# Mutating a minibinder against a bacterial four-helix bundle protein

The target is a four-helix bundle protein from bacteria.

Target sequence: MNLEELEVYQLSMEFGENIWNIVAKWNYFEKDTVGKQLVKSADSIAANLSEGFGRYFYKENRQFCYYSRGSLFEARTWITKAHNRKLINENDFNKFIESLDYIGKKLNNYIKSIGKNQ

Starting minibinder: DERRERRRRELRRLLRKAAEGAQAKREELQRAHKATKSPAEKARLEAEMREAAKKALRTGQKLFKELRELS

Predicted complex (target, then binder):
Amino acid sequence: MNLEELEVYQLSMEFGENIWNIVAKWNYFEKDTVGKQLVKSADSIAANLSEGFGRYFYKENRQFCYYSRGSLFEARTWITKAHNRKLINENDFNKFIESLDYIGKKLNNYIKSIGKNQ
Amino acid sequence: DERRERRRRELRRLLRKAAEGAQAKREELQRAHKATKSPAEKARLEAEMREAAKKALRTGQKLFKELRELS
């Protein structure tokens, strides 16, 4: 495990916590619809990464990174919907998008590295 | 200030040490996995690899959190 792996996981965990804190303030209907999908996809970014990090076979690790990247794009969609529905303000929307872009770049670089020096 | 910067340097040192330790542990478990033919032992080592990774992630999370709080 290298420093970049520790960092991308930490960033993904922080993103999930920030999403939780925003959704926790929503009313029941918003939580039960958009909130449920957003929290699930946001938390899945880190959850899928952690599932891959301990795998002996780097093909399994890579597959979990693909699942994580899929969850990242899903979370981006639900953040956009939440913003369009005025559940998050412009400042928070921009911060979430910037976080996902940064995580996505780090995740893509990590995926490229899996198996190349083995 | 000077105290904050000393702590930042210490935290970065601890992060590097944690990453190096986790890599060394992974390499140890990989060698053991390659050396055994027992399916049961391979499965046990794979489980141990997952637990070692989880431990490294928890250590990193604590250190990165403190590092950000100093910013």

Every structure and every effect on binding described here comes from computation, with no experiment behind it.

## R26Y

Arg26, on the binder's first helix, hydrogen-bonds to the backbone of target Phe53 and Arg55. According to the structural model, R26Y sharply decreases binding, and the starting sequence remains the working design. The mutant has no reliable bound structure. Arginine can offer several hydrogen bonds to backbone carbonyls from the end of a flexible chain, which a rigid tyrosine probably cannot match.

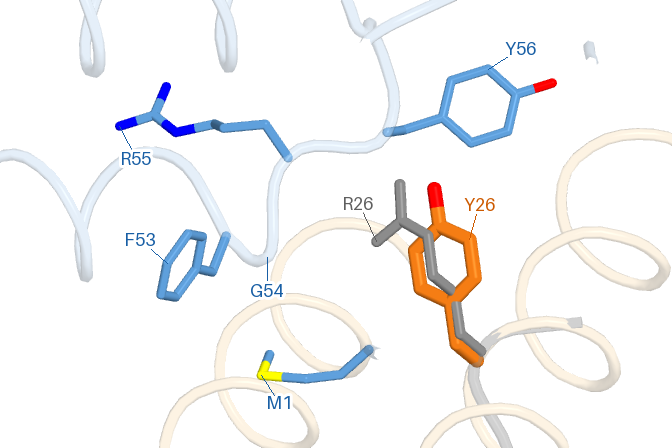
R26Y overlaid on the earlier design's pose near target Phe53, Arg55 and Tyr56, with the old side chain gray, the new one orange and target residues blue. Only one of the repeated predictions is pictured each time, with dashes for its possible hydrogen bonds; the discussion ignores those that don't recur across predictions.

## R26N/Q61N/R68Y

This mutant replaces Arg26 along with two residues on the second helix: Gln61, which grazes target Gln10 and Met13, and Arg68, which forms a salt bridge with target Glu14. Predicted target engagement falls far below that of the working design, which stays. The model cannot place this binder with confidence. Losing both arginines' polar contacts is a plausible cause, but the three mutations cannot be judged separately.

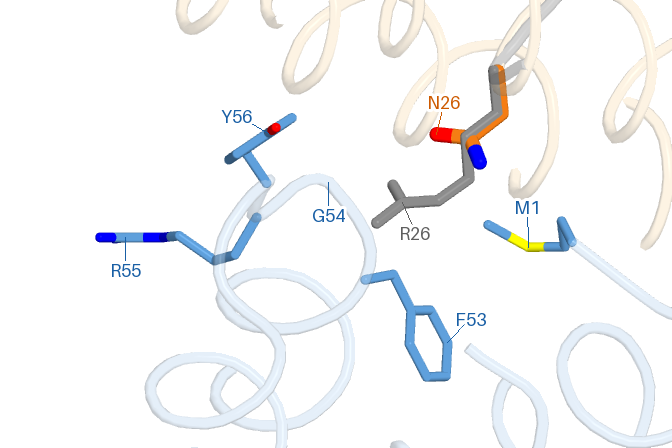
R26N overlaid on the earlier design's pose near target Phe53, Arg55 and Tyr56.

## A22I

Ala22, on the first helix, just brushes target Met1. When introduced into this binder, A22I greatly improves predicted binding, and the mutant becomes the working design.

Ile22 itself only grazes target Glu5, but its neighbors shift. Binder Arg26 gains a salt bridge with Glu5, and both Arg26 and Leu29 now lie against target Tyr56. Binder Gln23 loses a hydrogen bond to the Met1 backbone, while Arg50 no longer sits close to the like charge of target Arg55. The bulkier side chain may work indirectly, by changing how the helix settles onto the target.

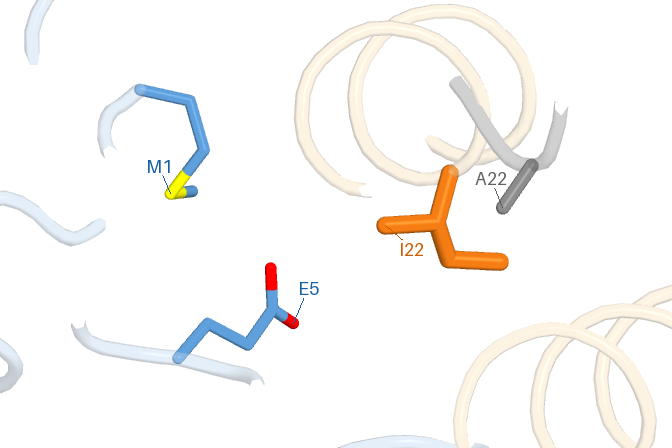
A22I with target Met1 and Glu5.

## R26F

Binder Arg26 now pairs with target Glu5 and rests against target Tyr56. The model predicts that R26F decreases binding drastically, so it is dropped. No dependable complex emerges. Phenylalanine could in principle stack on a tyrosine, but it has neither charge nor hydrogen-bond donors, and this position seems to need the polar tip of arginine.

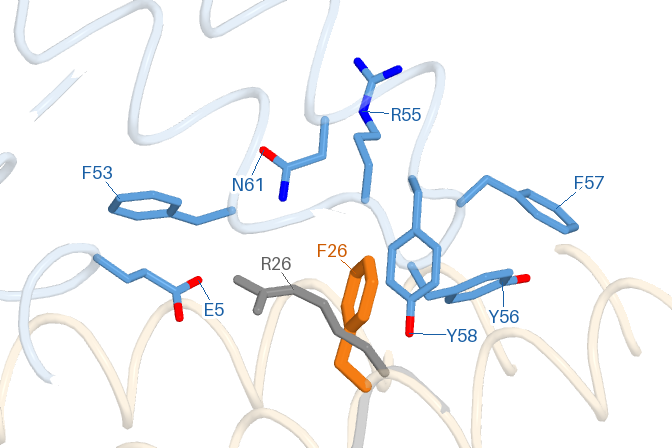
R26F overlaid on the earlier design's pose near target Glu5, Arg55 and Tyr56.

## M49F/A56Y/F64L

All three positions lie on the binder's second helix. Met49 rests against target Gly54, Arg55 and Tyr56, Ala56 skims target Leu6, and Phe64 covers target Leu6, Glu7 and Gln10. Computed target engagement improves, and all three mutations enter the working design.

Phe49 and Leu64 keep their predecessors' partners. The binder's new Tyr56 reaches further than alanine did, hydrogen-bonding to target Glu5 and packing against Glu5 and Leu6. Binder Arg26 trades its Glu5 salt bridge for a hydrogen bond to the target Arg55 backbone and contact with Tyr58. Either new ring could help by filling space, though this mutant alone cannot divide the credit.

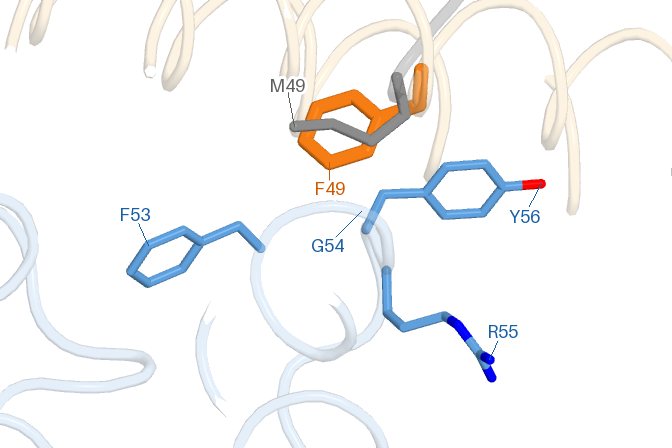
M49F with target Phe53, Gly54, Arg55 and Tyr56.

## R68T

Near the end of the second helix, Arg68 packs against and hydrogen-bonds to target Gln10 while forming its salt bridge with Glu14. In this binder, R68T is predicted to impair binding, and the arginine stays. Thr68 hardly reaches Gln10, the salt bridge is gone, and binder Gln61 also loses a hydrogen bond to Gln10. Threonine is probably too short for the gap, and it has no charge to offer the glutamate.

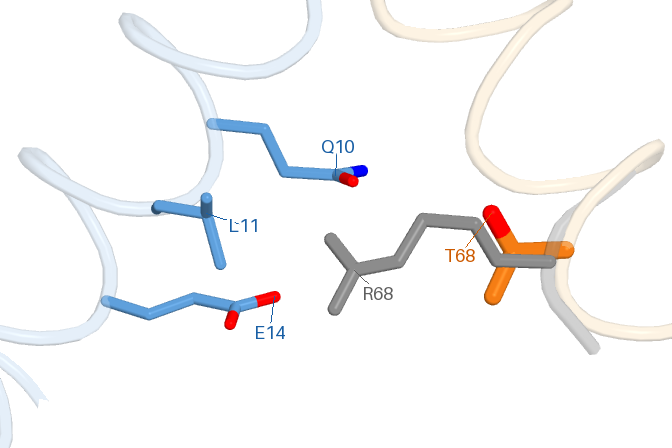
R68T with target Gln10, Leu11 and Glu14.

## R68M

The same arginine, with its links to target Gln10 and Glu14, now becomes methionine. According to the model, R68M decreases binding, so the working design is unchanged. Met68 makes no lasting contact with the target. Since methionine is long and flexible, reach alone appears insufficient, and the positive, hydrogen-bonding end of the side chain is the likelier requirement.

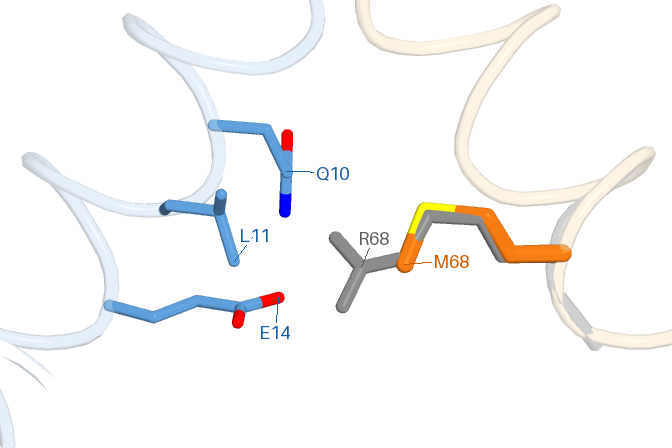
R68M with target Gln10, Leu11 and Glu14.

## R50W

Arg50, on the second helix, touches target Gly54 and in this design again lies near the positive charge of target Arg55. With R50W, predicted engagement is reduced, and the mutation is not kept. Trp50 still touches Gly54, and the like-charge pairing is gone, so the contacts do not explain the loss. Removing an apparent repulsion does not guarantee a better design.

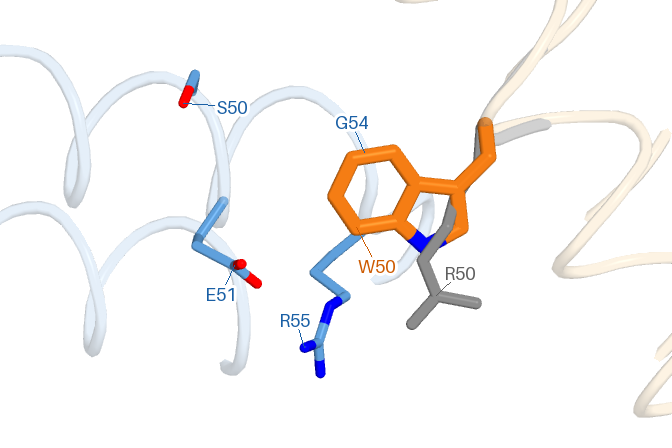
R50W with target Ser50, Glu51, Gly54 and Arg55.

## L15G

Leu15, on the first helix, makes a hydrophobic contact with target Leu3. Introducing L15G impairs modelled binding, and the leucine is retained. Gly15 scarcely meets Leu3, and on the other helix binder Gln61 loses its contacts with target Gln10 and the Leu6 backbone. Glycine removes a nonpolar surface and tends to destabilize helices, either of which might loosen this end of the interface.

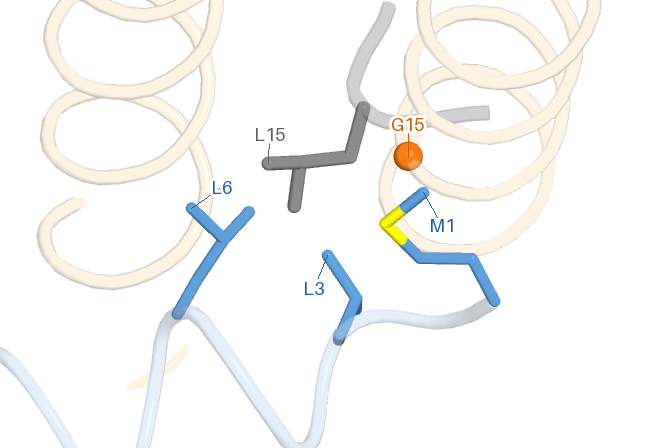
L15G with target Met1, Leu3 and Leu6.

## E27Q/H33F/L57T

On the first helix, Glu27 has no persistent target contact, while His33 hydrogen-bonds to target Tyr56 and lies against Tyr56 and Phe57. On the second, Leu57 packs against target Tyr9 and Phe53. The structural model predicts a steep decrease in binding for this mutant, which is set aside.

Its placement on the target is uncertain. Phenylalanine cannot make the histidine's hydrogen bond, and threonine offers the two aromatic rings less nonpolar surface than leucine. Both are reasonable suspects, but neither is tested alone here.

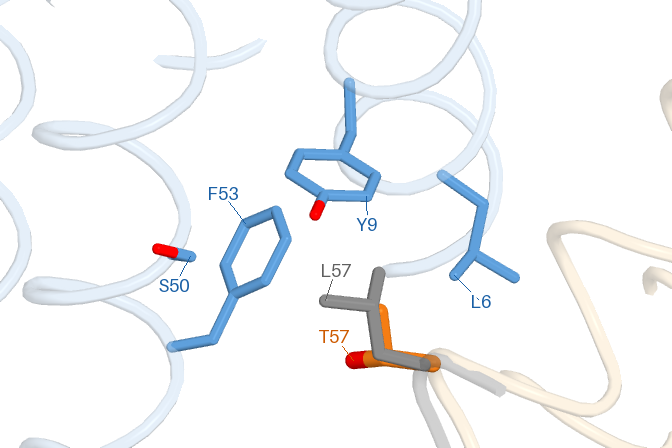
L57T with target Leu6, Tyr9, Ser50 and Phe53.

## L15V/L45M/R68K

Binder Leu15 contacts target Leu3, Leu45 on the second helix contacts target Tyr56, and Arg68 holds target Gln10 and Glu14. Predicted engagement for the triple mutant is comparable to that of the working design, which stays in place.

Val15 and Met45 keep the same hydrophobic partners. Lys68 preserves the Glu14 salt bridge, though not the contacts with Gln10. Set beside the threonine and methionine mutants, this suggests that positive charge is what matters most at position 68, although effects within a triple mutant could offset one another.

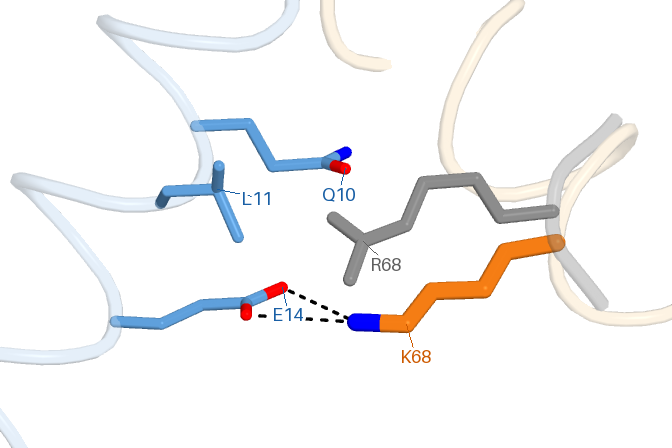
R68K with target Gln10, Leu11 and Glu14.

## R26E

In the working design, Arg26 hydrogen-bonds to the backbone of target Arg55 and lies against target Tyr56 and Tyr58. When introduced here, R26E severely impairs predicted binding and is discarded. The model finds no convincing bound arrangement. Glutamate cannot donate a hydrogen bond to a backbone carbonyl, and it may be repelled by target Glu5. Like the other replacements at this position, it lacks arginine's combination of length, donors and positive charge.

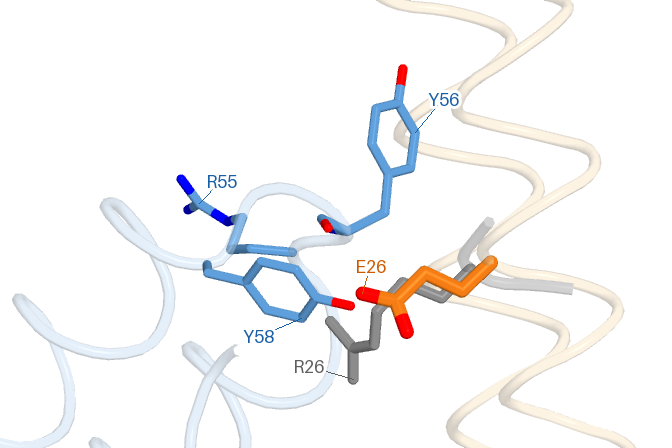
R26E overlaid on the earlier design's pose near target Arg55, Tyr56 and Tyr58.

## G60Y

Gly60, on the second helix, makes only glancing contact with target Leu6. According to the model, G60Y greatly decreases binding, so glycine stays. The mutant cannot be confidently positioned on the target. The binder and target helices probably pass too close here to admit a large ring, so a residue with few contacts need not mark space to fill.

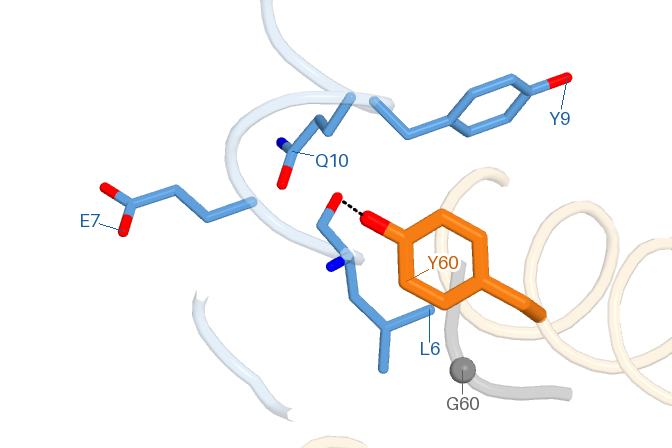
G60Y with target Leu6, Glu7, Tyr9 and Gln10.

## H33Y

Binder His33 sits against target Tyr56 and Phe57 and hydrogen-bonds to the tyrosine. With H33Y, computed engagement is much reduced, and the working design keeps its histidine.

Tyr33 still touches both rings, but the hydrogen bond is lost. Binder Leu29 and Leu45 lose contact with target Tyr56, and the binder's own Tyr56 loses its hydrogen bond to target Glu5. The larger ring may disturb a close fit around the target's loop. The earlier mutant with Phe33, which also lacks histidine's ring nitrogens, is consistent with that reading.

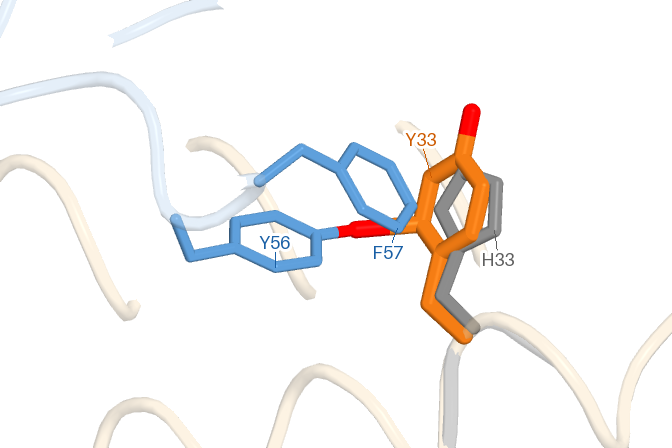
H33Y with target Tyr56 and Phe57.

## E28R

Glu28, on the first helix, has no regular contact with the target. In this binder, reversing its charge with E28R is predicted to improve binding, and the mutant becomes the working design.

Arg28 makes no regular contact either, but binder Ile22, Ala53 and Tyr56 all gain packing against target Phe53. The mutated residue's own contacts cannot account for the gain. A change in the binder's charge balance or in how its helices sit together is possible.

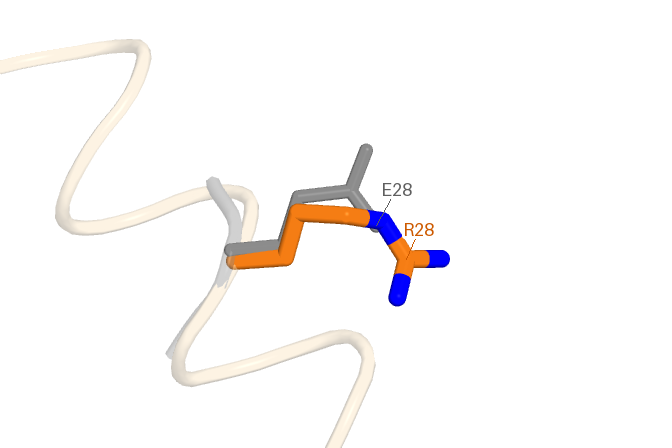
E28R, with no target residue close enough to be drawn.

## Q61R

Binder Gln61 now packs against target Tyr9 and Gln10 and makes hydrogen bonds with Gln10 and the Leu6 backbone. In the structural model, Q61R leaves binding essentially unaffected, and it is not carried forward.

Arg61 keeps the packing and a hydrogen bond to Gln10, and it extends to target Met13. However, the bond to Leu6 disappears, and binder Leu64 and Arg68 lose their hold on Gln10. The gains and losses seem to cancel.

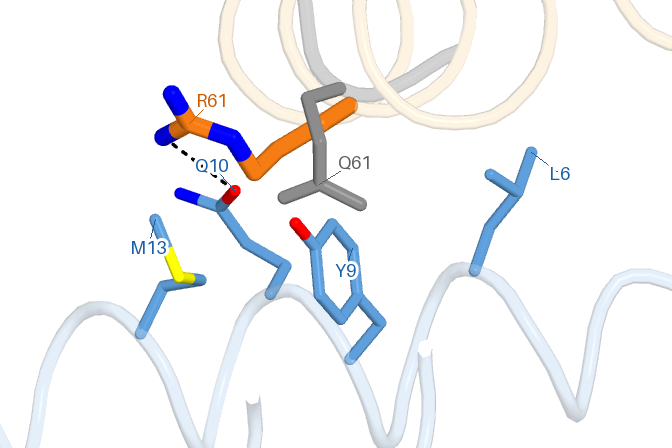
Q61R with target Leu6, Tyr9, Gln10 and Met13.

## L64I

Binder Leu64 lies across target Leu6, Glu7 and Gln10. Predicted engagement with L64I is lower than with the working design, so leucine stays. Of those partners, Ile64 keeps only Leu6, and binder Gln61 and Arg68 both lose hydrogen bonds to the target. Isoleucine branches closer to the backbone than leucine or the original phenylalanine, which may keep it from spreading over the same patch.

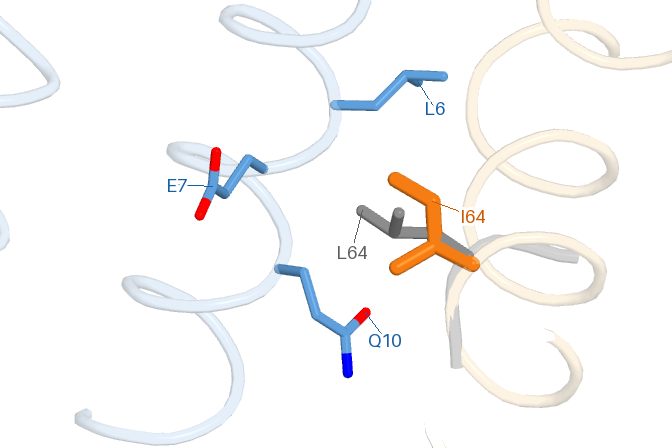
L64I with target Leu6, Glu7 and Gln10.

## F49M

Binder Phe49 rests against target Gly54, Arg55 and Tyr56, and this mutation restores the starting residue. When introduced on its own, F49M strongly impairs modelled binding and is not adopted.

Met49 touches the same residues, while binder Gln30 loses contact with target Phe57 and Arg26 gains a hydrogen bond to the Phe53 backbone. These small shifts hardly explain so large a drop, but a flat, rigid ring may fit this stretch better than a flexible chain. The reversal shows that Phe49 matters to the prediction in the present design.

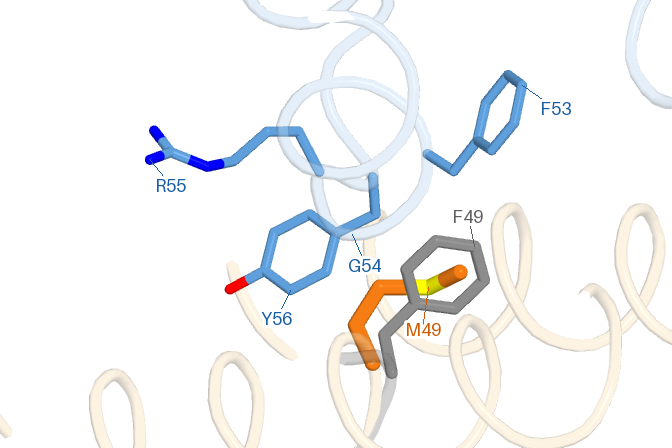
F49M with target Phe53, Gly54, Arg55 and Tyr56.

## F49N

Here the phenylalanine lying against target Gly54, Arg55 and Tyr56 becomes asparagine. According to the model, F49N decreases binding by a wide margin, and Phe49 stays. No trustworthy bound structure is found. Asparagine is small and polar, and together with the methionine result this points to a need for a broad aromatic surface.

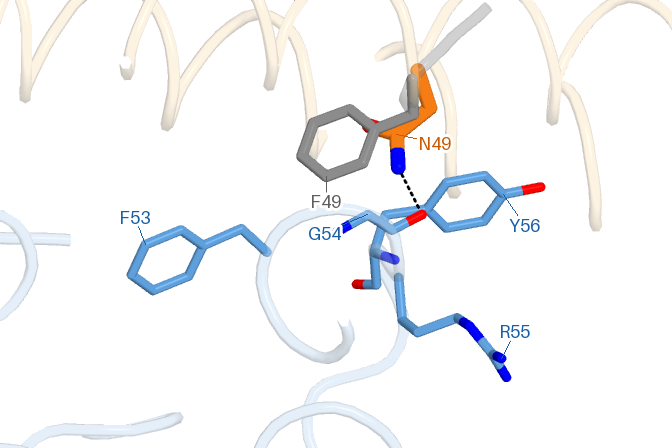
F49N with target Phe53, Gly54, Arg55 and Tyr56.

## The resulting design

The best design overall carries A22I/E28R/M49F/A56Y/F64L. It is predicted to bind far better than the starting minibinder, and its interface is modelled with confidence.

Final sequence: DERRERRRRELRRLLRKAAEGIQAKRERLQRAHKATKSPAEKARLEAEFREAAKKYLRTGQKLLKELRELS

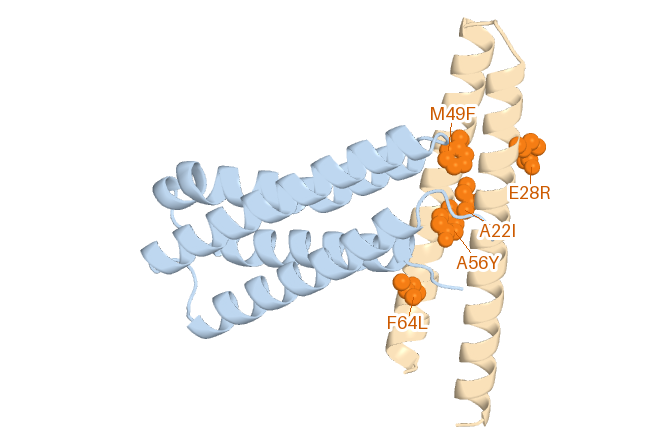
The whole final complex, with the target pale blue, the binder pale orange and the side chains that differ from the start as orange spheres.

## What this target wants from a binder

The predictions favor a close fit around the target's stretch from Phe53 to Tyr58, especially the loop bearing Tyr56. On the binder, that means arginine at 26 to hydrogen-bond to the loop backbone, histidine at 33 to bond with the tyrosine, and phenylalanine at 49 to lie against Gly54 through Tyr56. Binder Leu29 and Leu45 add nonpolar contact there, while Ile22 and Leu57 pack against target Phe53.

Along the target's N-terminal residues and first helix, the predictions favor a hydrophobic side chain at binder position 15 for Leu3, leucine at 64 for Leu6, Glu7 and Gln10, a long hydrogen-bonding residue at 61 for Gln10, and a positive charge at 68 for Glu14. Binder Tyr56 suits target Glu5 and Leu6, though it is never tested alone. Away from the interface, arginine is preferred to glutamate at 28.

The largest predicted losses come from replacing binder Arg26, His33 or Phe49, or from putting a bulky ring at Gly60. The model also disfavors glycine at 15, tryptophan at 50, isoleucine at 64 and an uncharged residue at 68.